The target is an HTH gntR-type domain-containing protein from Nonomuraea, and the sequence used here may cover just one domain of it. The binding site spans a helical surface and a neighbouring strand, mixing arginines with small or hydrophobic residues.

Target sequence: MSGRGTFVGPEDVPRVSRTVRPYERIAADIAQRIRAGELRPDFPIPSETTLMQQYDVAKGTVRRAVALLRGQGWVFTVEKRGSYVSQSEDWPEG

The binder is a nanobody with this starting sequence: QVQLQESGGGLVQAGGSLRLSCAASGSLSDDAIMGWYRQAPGKQREFVAISYEDFTHYAGSVKGRFTISRDNAKNTVYLQMNSLEPEDTAVYYCNVVDGSKQYWGQGTQVTVSA

Backbone model:
Amino acid sequence: MSGRGTFVGPEDVPRVSRTVRPYERIAADIAQRIRAGELRPDFPIPSETTLMQQYDVAKGTVRRAVALLRGQGWVFTVEKRGSYVSQSEDWPEG
Amino acid sequence: QVQLQESGGGLVQAGGSLRLSCAASGSLSDDAIMGWYRQAPGKQREFVAISYEDFTHYAGSVKGRFTISRDNAKNTVYLQMNSLEPEDTAVYYCNVVDGSKQYWGQGTQVTVSA
């Protein structure tokens, strides 16, 4: 029962929802990296494992972020190959 | 080959509700994303909601008022739209993303009168 002492200032940290904000933040960041030219059309986005490491999140959070990017038109998925940046014509406007 | 059939659009007064349906014919993989977009006159098409497995996500402008759900046995996605506002007036499009393929419905008109 001695782990309580590591609880310094939990109220000082922004509350992070377990379901919505992390995957939404990650999807928005990846979309911006695509717009900025860091992640380029027809090239793969980083792997799930790499994204987990880059954003310090669980696999499920990464899969939800990628699903959002796929649904929005930023990326497409090739079975057993991964997810790739869509051509700029397919990007959502905005 | 997947075809999408939308229904449920119409004219409704502000504050009212509508339920849209979209049935997909043909085969979809377990990894398919089903969702809704909308396009108002003179505006760009915008994201409304998606459903992927047990995960759902909503545009900020509809969160709390709209609910997406799906019936995998019928390959059908629904959009329950509550507390409708005139700004929700648009053609609503069903969208399915399955692997590298993307499918769109023909759209159903939703008109919300003041």
């Amino acid at each position: 029962m001695s782990g309580r002492g590591t609880f310094v200032g939990p109220e000082d940290v922004p509350r992070v929802s377990r379901t919505v904000r992390p995957y939404e933040r990650i999807a928005a960041d990846i979309a911006q990296r695509i717009r900025a030219g860091e992640l380029r059309p027809d090239f793969p986005i980083p792997s799930e494992t790499t994204l987990m490491q880059q954003y310090d999140v669980a696999k499920g959070t990464v899969r939800r972020a990628v699903a959002l990017l796929r649904g929005q038109g930023w990326v497409f998925t090739v079975e057993k190959r991964g997810s790739y940046v869509s051509q700029s014509e397919d990007w959502p406007e905005g | 080959q997947v075809q999408l059939q939308e229904s449920g659009g119409g004219l409704v007064q502000a504050g009212g509700s509508l339920r849209l349906s979209c049935a997909a014919s043909g085969s979809l993989s377990d990894d398919a994303i089903m969702g809704w977009y909308r396009q108002a006159p003179g505006k760009q098409r915008e994201f409304v909601a998606i459903s992927y497995e047990d995960f759902t996500h909503y545009a900020g402008s509809v969160k709390g008022r709209f609910t997406i759900s799906r019936d995998n046995a019928k390959n059908t996605v629904y959009l329950q739209m509550n507390s409708l506002e005139p700004e929700d007036t648009a053609v609503y499009y069903c969208n399915v993303v399955d692997g590298s393929k993307q499918y769109w419905g023909q759209g159903t008109q939703v008109t919300v009168s003041a």

Numbering runs sequentially along each chain and follows no antibody scheme. Initially, the nanobody's CDR1 loop meets target Ala67 and Arg70, CDR2 lies across the helices near target Tyr23, Arg64 and Leu68, and CDR3 reaches the strand at target Thr77. Every structure here is computed, and every effect on binding is a call based on how a model rated the interface, with nothing measured. Each step edits the working design, meaning the best so far, and only improvements carry forward.

## Step 1: Position 33

We begin with lysine in place of Ile33, a CDR1 residue resting against target Ala67 and Arg70. The change is predicted to hurt binding, so isoleucine stays. The variant has no reliable bound pose, possibly because a positive charge is unwelcome beside the target's arginine.

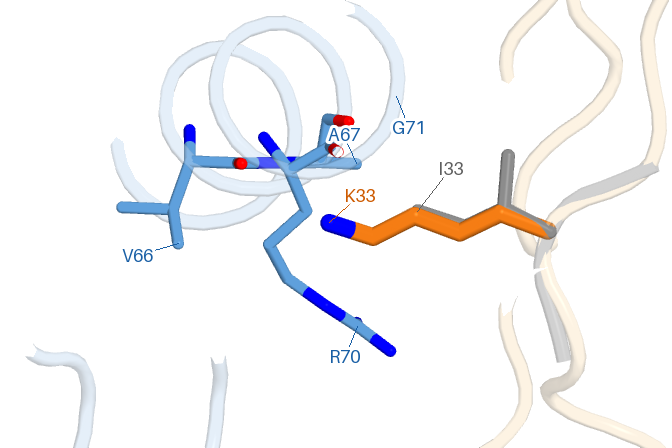
Lysine (orange) in place of Ile33 (gray), overlaid on the earlier pose, with target Ala67, Arg70 and Gly71 in blue. In every panel, a dashed line is a polar contact in that particular model; the text goes by what most predictions agree on, which may be fewer bonds.

## Step 2: Position 52

In CDR2, Tyr52 hydrogen-bonds to target Arg63 and touches Ala67. A variant with tryptophan in its place is compared with the working design. Its predicted binding is better, and the edit is kept. Trp52 trades the hydrogen bond for packing against target Arg63, Arg64 and Ala67, while binder Ile33 gains contact with target Gly71. The broader ring probably covers the arginines' hydrocarbon stems more fully.

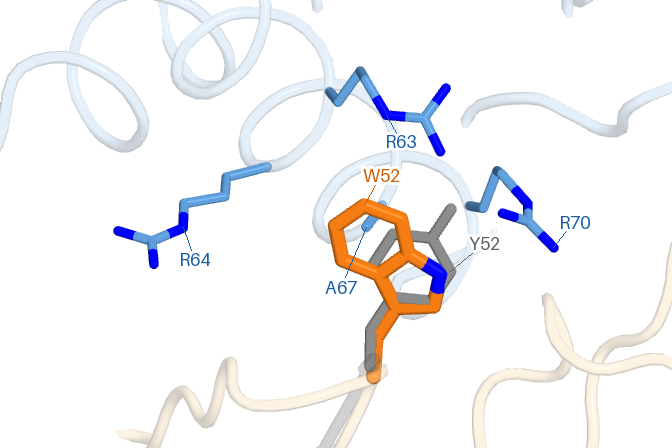
Tryptophan in place of Tyr52, with target Arg63, Arg64 and Ala67.

## Step 3: Positions 31 and 57

Next come tryptophan in place of Asp31 and phenylalanine in place of His57. Asp31 forms a salt bridge and a backbone hydrogen bond with target Arg70. His57 hydrogen-bonds to target Tyr23 and nestles against it, Glu24 and Leu68. Think of the pair as a large downgrade to predicted binding. No dependable pose emerges. Both edits remove polar groups that were in use, so either could be responsible.

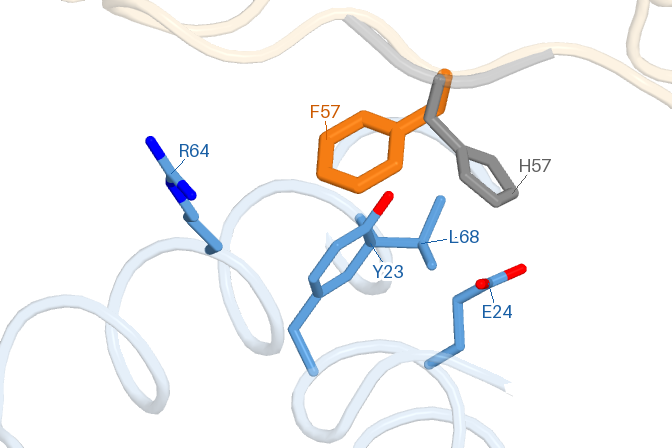
Phenylalanine in place of His57, overlaid on the earlier pose near target Tyr23, Glu24 and Leu68.

## Step 4: Positions 52 and 55

This step puts glutamate in place of Trp52 and tryptophan in place of Phe55. Both existing rings contact target Arg64 and Ala67, with the first also reaching Arg63 and the second Tyr23. Introduced together, the edits are a major setback for modelled binding. The nanobody's placement becomes uncertain. Losing one ring or enlarging the other may spoil the fit.

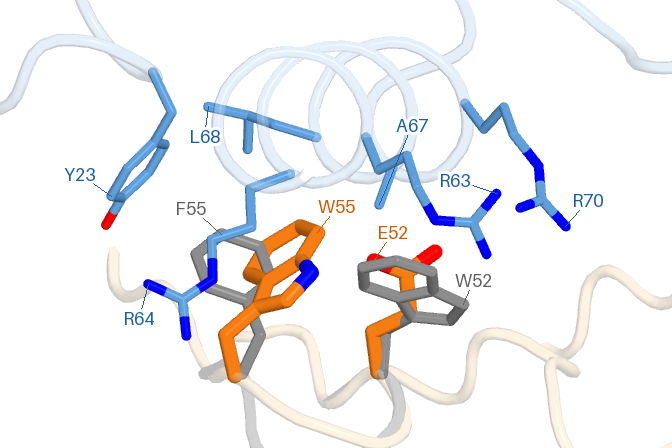
Glutamate in place of Trp52 and tryptophan in place of Phe55, overlaid on the earlier pose near target Tyr23, Arg63, Arg64 and Ala67.

## Step 5: Position 54

Asp54 in CDR2 forms a salt bridge with target Arg64. Tyrosine in its place is expected to weaken binding greatly. The model settles on no trustworthy arrangement, plausibly because a neutral ring cannot balance the arginine's charge.

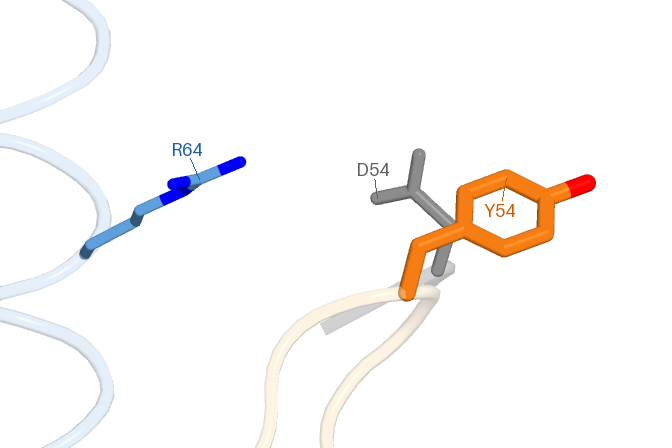
Tyrosine in place of Asp54, with target Arg64.

## Step 6: Positions 33 and 54

Now try threonine in place of Ile33, which touches target Ala67, Arg70 and Gly71, with tryptophan in place of Asp54, the partner of target Arg64. The combined change sharply hurts predicted binding and leaves the pose unresolved. Losing the acid again could explain this, although threonine's polarity may contribute.

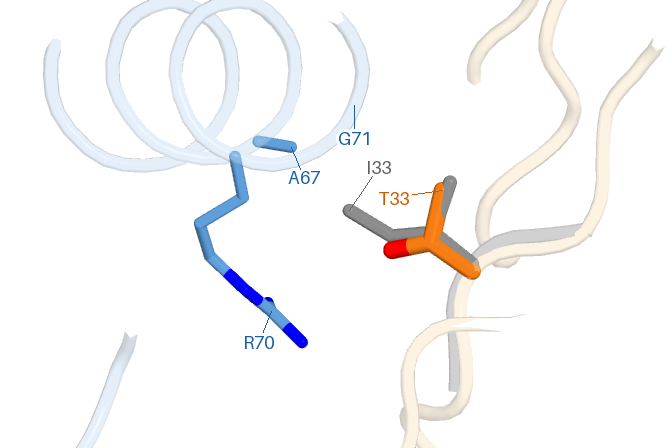
Threonine in place of Ile33, overlaid on the earlier pose near target Ala67, Arg70 and Gly71.

## Step 7: Position 102

Gln102 in CDR3 has no consistent contact with the target. A variant with arginine in its place is weighed against the working design. Its computed binding is far better, and it becomes the working design. Arg102 hydrogen-bonds to the backbone of target Arg70 and Gly71, though binder Asp31 loses its backbone bond to that same Arg70. Arginine's length and multiple donors likely suit the carbonyl oxygens exposed near the end of the helix.

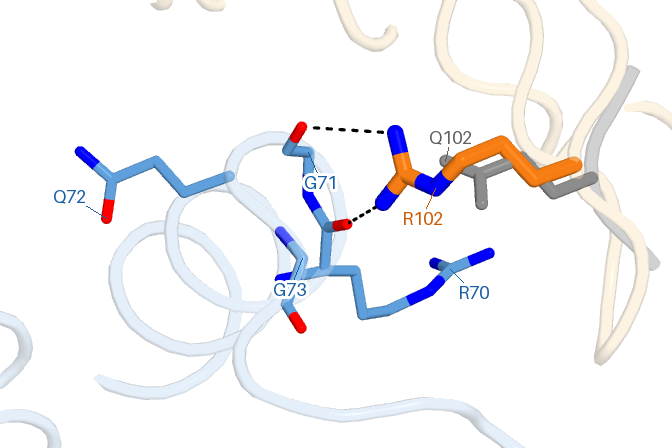
Arginine in place of Gln102, with target Arg70 through Gly73.

## Step 8: Position 102

Consider asparagine in place of Arg102, which now bonds to the backbone of target Arg70 and Gly71. Think of this as a steep downgrade to expected binding. The complex cannot be modelled with confidence. Asparagine also donates hydrogen bonds, but it is uncharged and probably too short.

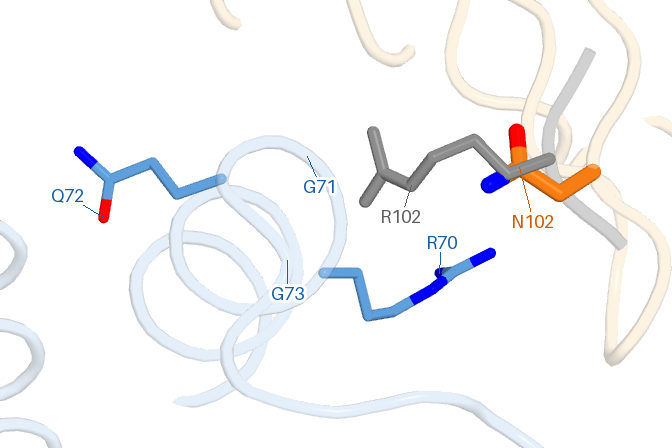
Asparagine in place of Arg102, with target Arg70 through Gly73.

## Step 9: Position 100

Ser100 in CDR3 shares a backbone-to-backbone hydrogen bond with target Thr77. Introduced in its place, threonine is roughly neutral for predicted binding, so serine stays. Thr100 leans on target Phe76 instead of making that bond, and binder Phe55 picks up contact with target Ala67. The gains and the loss may cancel.

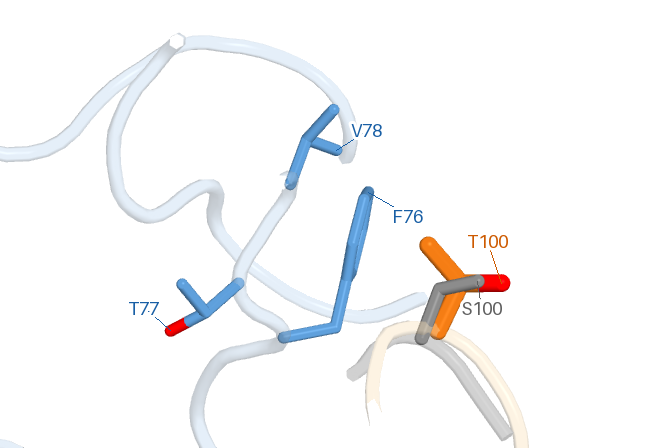
Threonine in place of Ser100, with target Phe76, Thr77 and Val78.

## Step 10: Positions 31 and 100

Here asparagine goes in place of Asp31, which is salt-bridged to target Arg70, and proline in place of Ser100, whose backbone bonds to target Thr77. The pair is expected to improve binding, and both edits carry forward. Asn31 makes a backbone hydrogen bond to target Arg70, Pro100 rests on target Phe76, and binder Phe55 gains contact with target Ala67. Proline may stiffen the loop while offering a nonpolar face to the aromatic ring, but neither edit can be credited alone.

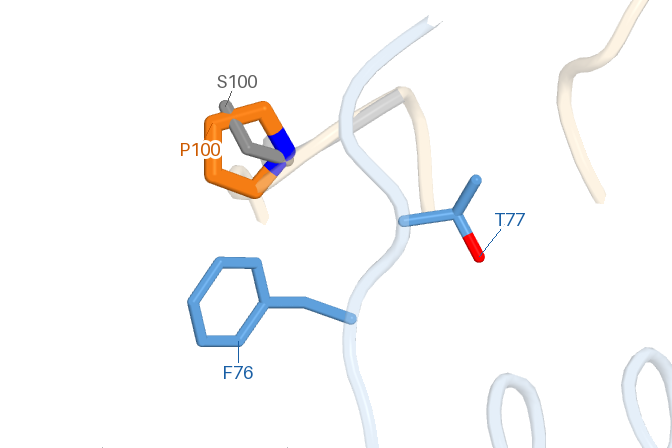
Proline in place of Ser100, with target Phe76 and Thr77.

## Step 11: Position 33

Valine in place of Ile33 trims one carbon from the side chain touching target Ala67, Arg70 and Gly71. The change helps predicted binding and is adopted. Val33 retains the first two contacts, and binder Val97 now meets target Arg70. A smaller hydrophobic branch may let the neighbouring loop settle closer.

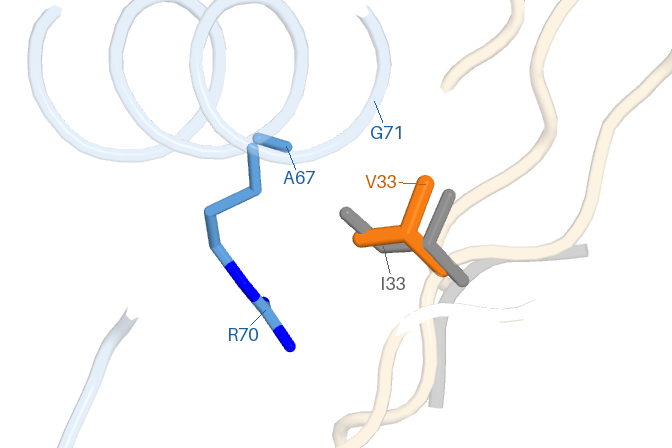
Valine in place of Ile33, with target Ala67, Arg70 and Gly71.

## Step 12: Position 31

This variant has tyrosine in place of Asn31, which makes a backbone hydrogen bond to target Arg70. Against the working design, its modelled binding is judged far worse. The bond survives, but binder Trp52 loses contact with target Arg64. The bulky ring may shift the nanobody, though the contacts hardly explain so large a drop.

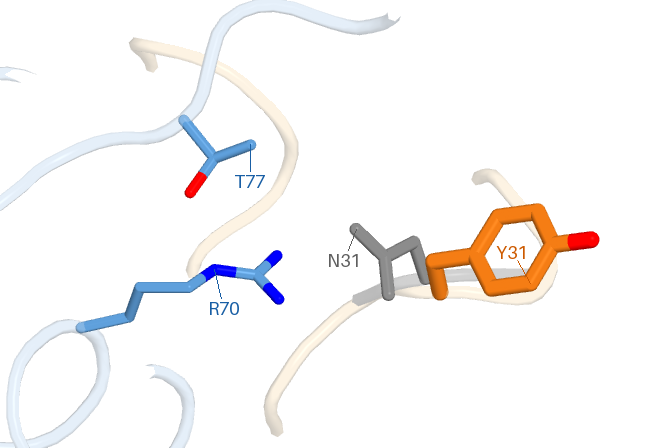
Tyrosine in place of Asn31, with target Arg70 and Thr77.

## Step 13: Position 57

His57 in CDR2 sits against target Tyr23, Glu24 and Leu68, hydrogen-bonding to the tyrosine. Think of methionine in its place as a severe downgrade to predicted binding. No convincing pose results. A flexible, nonpolar chain probably cannot stand in for a compact ring that both packs and hydrogen-bonds.

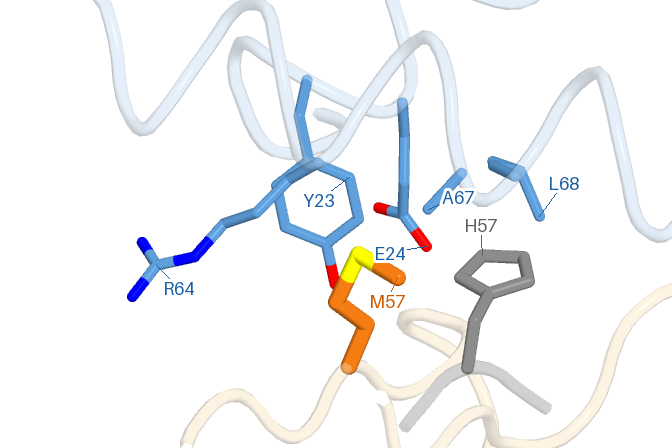
Methionine in place of His57, with target Tyr23, Glu24 and Leu68.

## Step 14: Position 55

Phe55 in CDR2 lies among target Tyr23, Arg64 and Ala67. Introduced in its place, valine is a large setback for computed binding. The bound geometry is uncertain, likely because valine, although hydrophobic, is too small to span these residues.

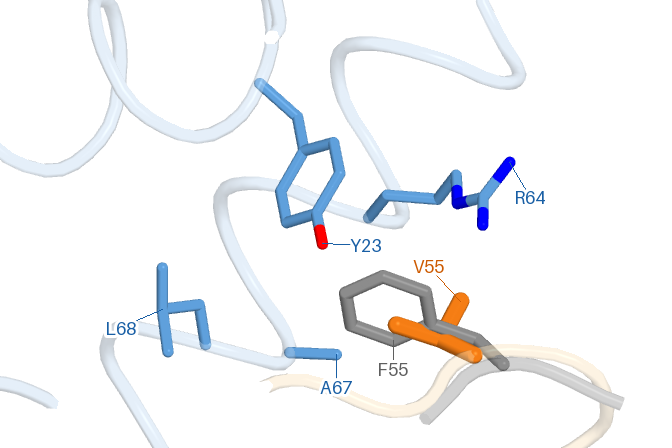
Valine in place of Phe55, with target Tyr23, Arg64 and Ala67.

## Step 15: Positions 55 and 99

This step combines aspartate in place of Phe55 with serine in place of Gly99. The ring contacts target Tyr23, Arg64 and Ala67, while the CDR3 glycine only grazes target Arg70, Phe76 and Thr77. Together the edits are expected to weaken binding greatly. The pose is unreliable, and this pair alone cannot show which edit is responsible.

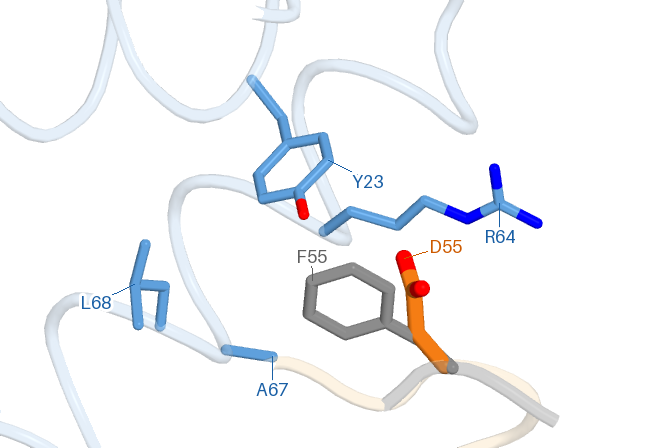
Aspartate in place of Phe55, overlaid on the earlier pose near target Tyr23, Arg64 and Ala67.

## Step 16: Position 99

Now the only edit is serine in place of Gly99, which skims target Arg70, Phe76 and Thr77. The change badly hurts predicted binding. Ser99 touches target Thr77 and bonds to its backbone, and binder Asn31 gains a hydrogen bond to target Arg70. However, binder Ile50 and Phe55 lose contact with target Gly71 and Ala67, respectively. Making room for a side chain may pry apart packing elsewhere.

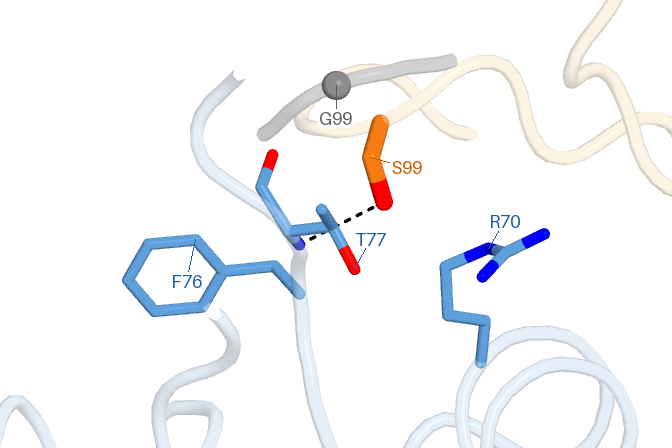
Serine in place of Gly99, with target Arg70, Phe76 and Thr77.

## Step 17: Position 102

Histidine in place of Arg102 alters the residue bonded to the backbone of target Arg70 and Gly71. Compared with the working design, this variant's predicted binding is much worse. His102 merely brushes target Arg70 and Gly73, and binder Val33 loses contact with target Ala67. Like glutamine and asparagine, histidine seems to lack the necessary reach.

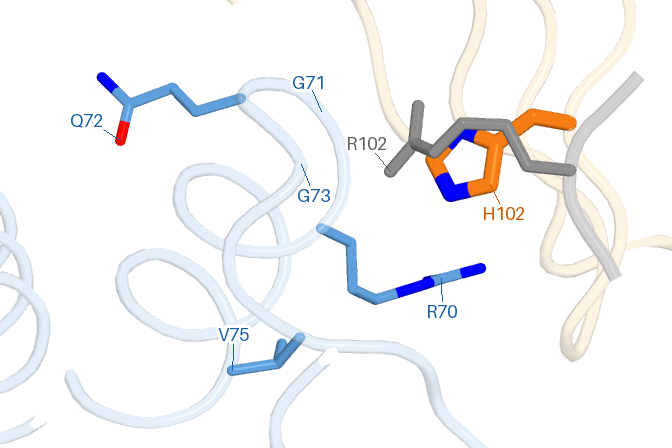
Histidine in place of Arg102, with target Arg70, Gly71 and Gly73.

## Step 18: Position 55

Take aspartate in place of Phe55 by itself, at the contact with target Tyr23, Arg64 and Ala67. Think of it as a major downgrade to modelled binding, with no clear pose. Each edit from step 15 is therefore unfavorable alone. Even beside an arginine, an acid apparently cannot make up for the lost aromatic surface.

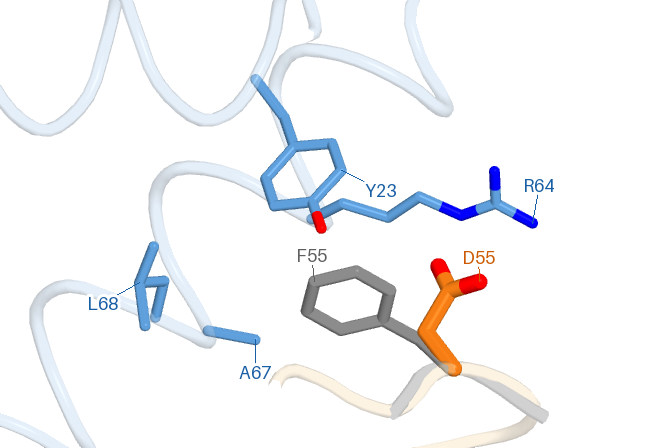
Aspartate in place of Phe55, overlaid on the earlier pose near target Tyr23, Arg64, Ala67 and Leu68.

## Step 19: Position 54

In the current working design, Asp54 makes only glancing contact with target Arg64. Introduced in its place, arginine is a severe setback for predicted binding. The nanobody cannot be placed reliably. Charge repulsion is plausible, and the earlier tyrosine result suggests that the small acid itself is useful.

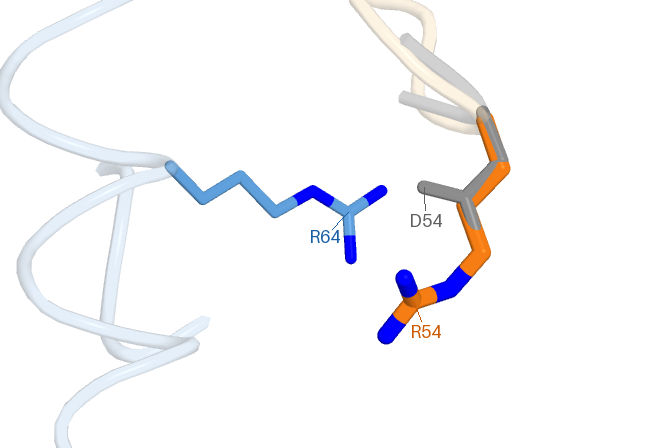
Arginine in place of Asp54, with target Arg64.

## The resulting design

The best design has asparagine in place of Asp31, valine in place of Ile33, tryptophan in place of Tyr52, proline in place of Ser100 and arginine in place of Gln102. It is predicted to bind far better than the starting nanobody, with a confidently modelled interface.

Final sequence: QVQLQESGGGLVQAGGSLRLSCAASGSLSDNAVMGWYRQAPGKQREFVAISWEDFTHYAGSVKGRFTISRDNAKNTVYLQMNSLEPEDTAVYYCNVVDGPKRYWGQGTQVTVSA

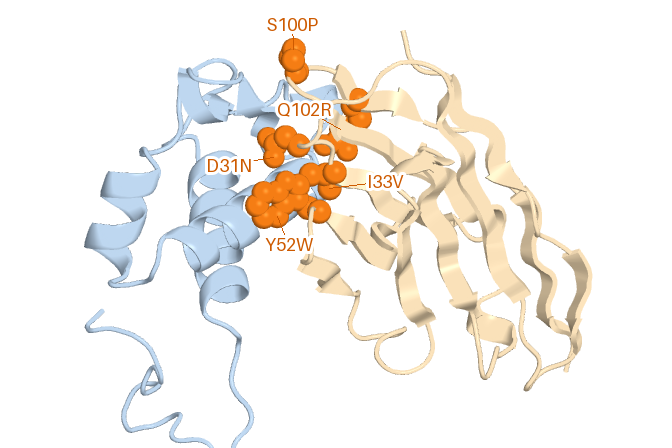
The whole final complex, with the target pale blue, the binder pale orange and side chains that differ from the start as orange spheres.

## What this target wants

On the target's helices, the predictions favor broad rings from CDR2: Trp52 over target Arg63, Arg64 and Ala67, Phe55 reaching target Tyr23, and His57 hydrogen-bonding to that tyrosine. They also favor keeping acidic Asp54 near target Arg64. Binder Phe47 and Ile50 cover target Leu68, and binder Tyr37 bonds to the backbone of target Gly71, though no edit tests these three.

Around target Arg70 and Gly71, the predictions favor a long hydrogen-bond donor, binder Arg102, which gives the largest computed gain, alongside small, hydrophobic Val33. Near the strand they prefer binder Gly99, with Pro100 against target Phe76. Proline's benefit is seen only together with Asn31.

In the binder, the predictions argue against a bulky ring at position 31, lysine at 33, losing the acid at 54, removing the rings at 55 or 57, adding even serine's small side chain at 99, and shortening the side chain at 102.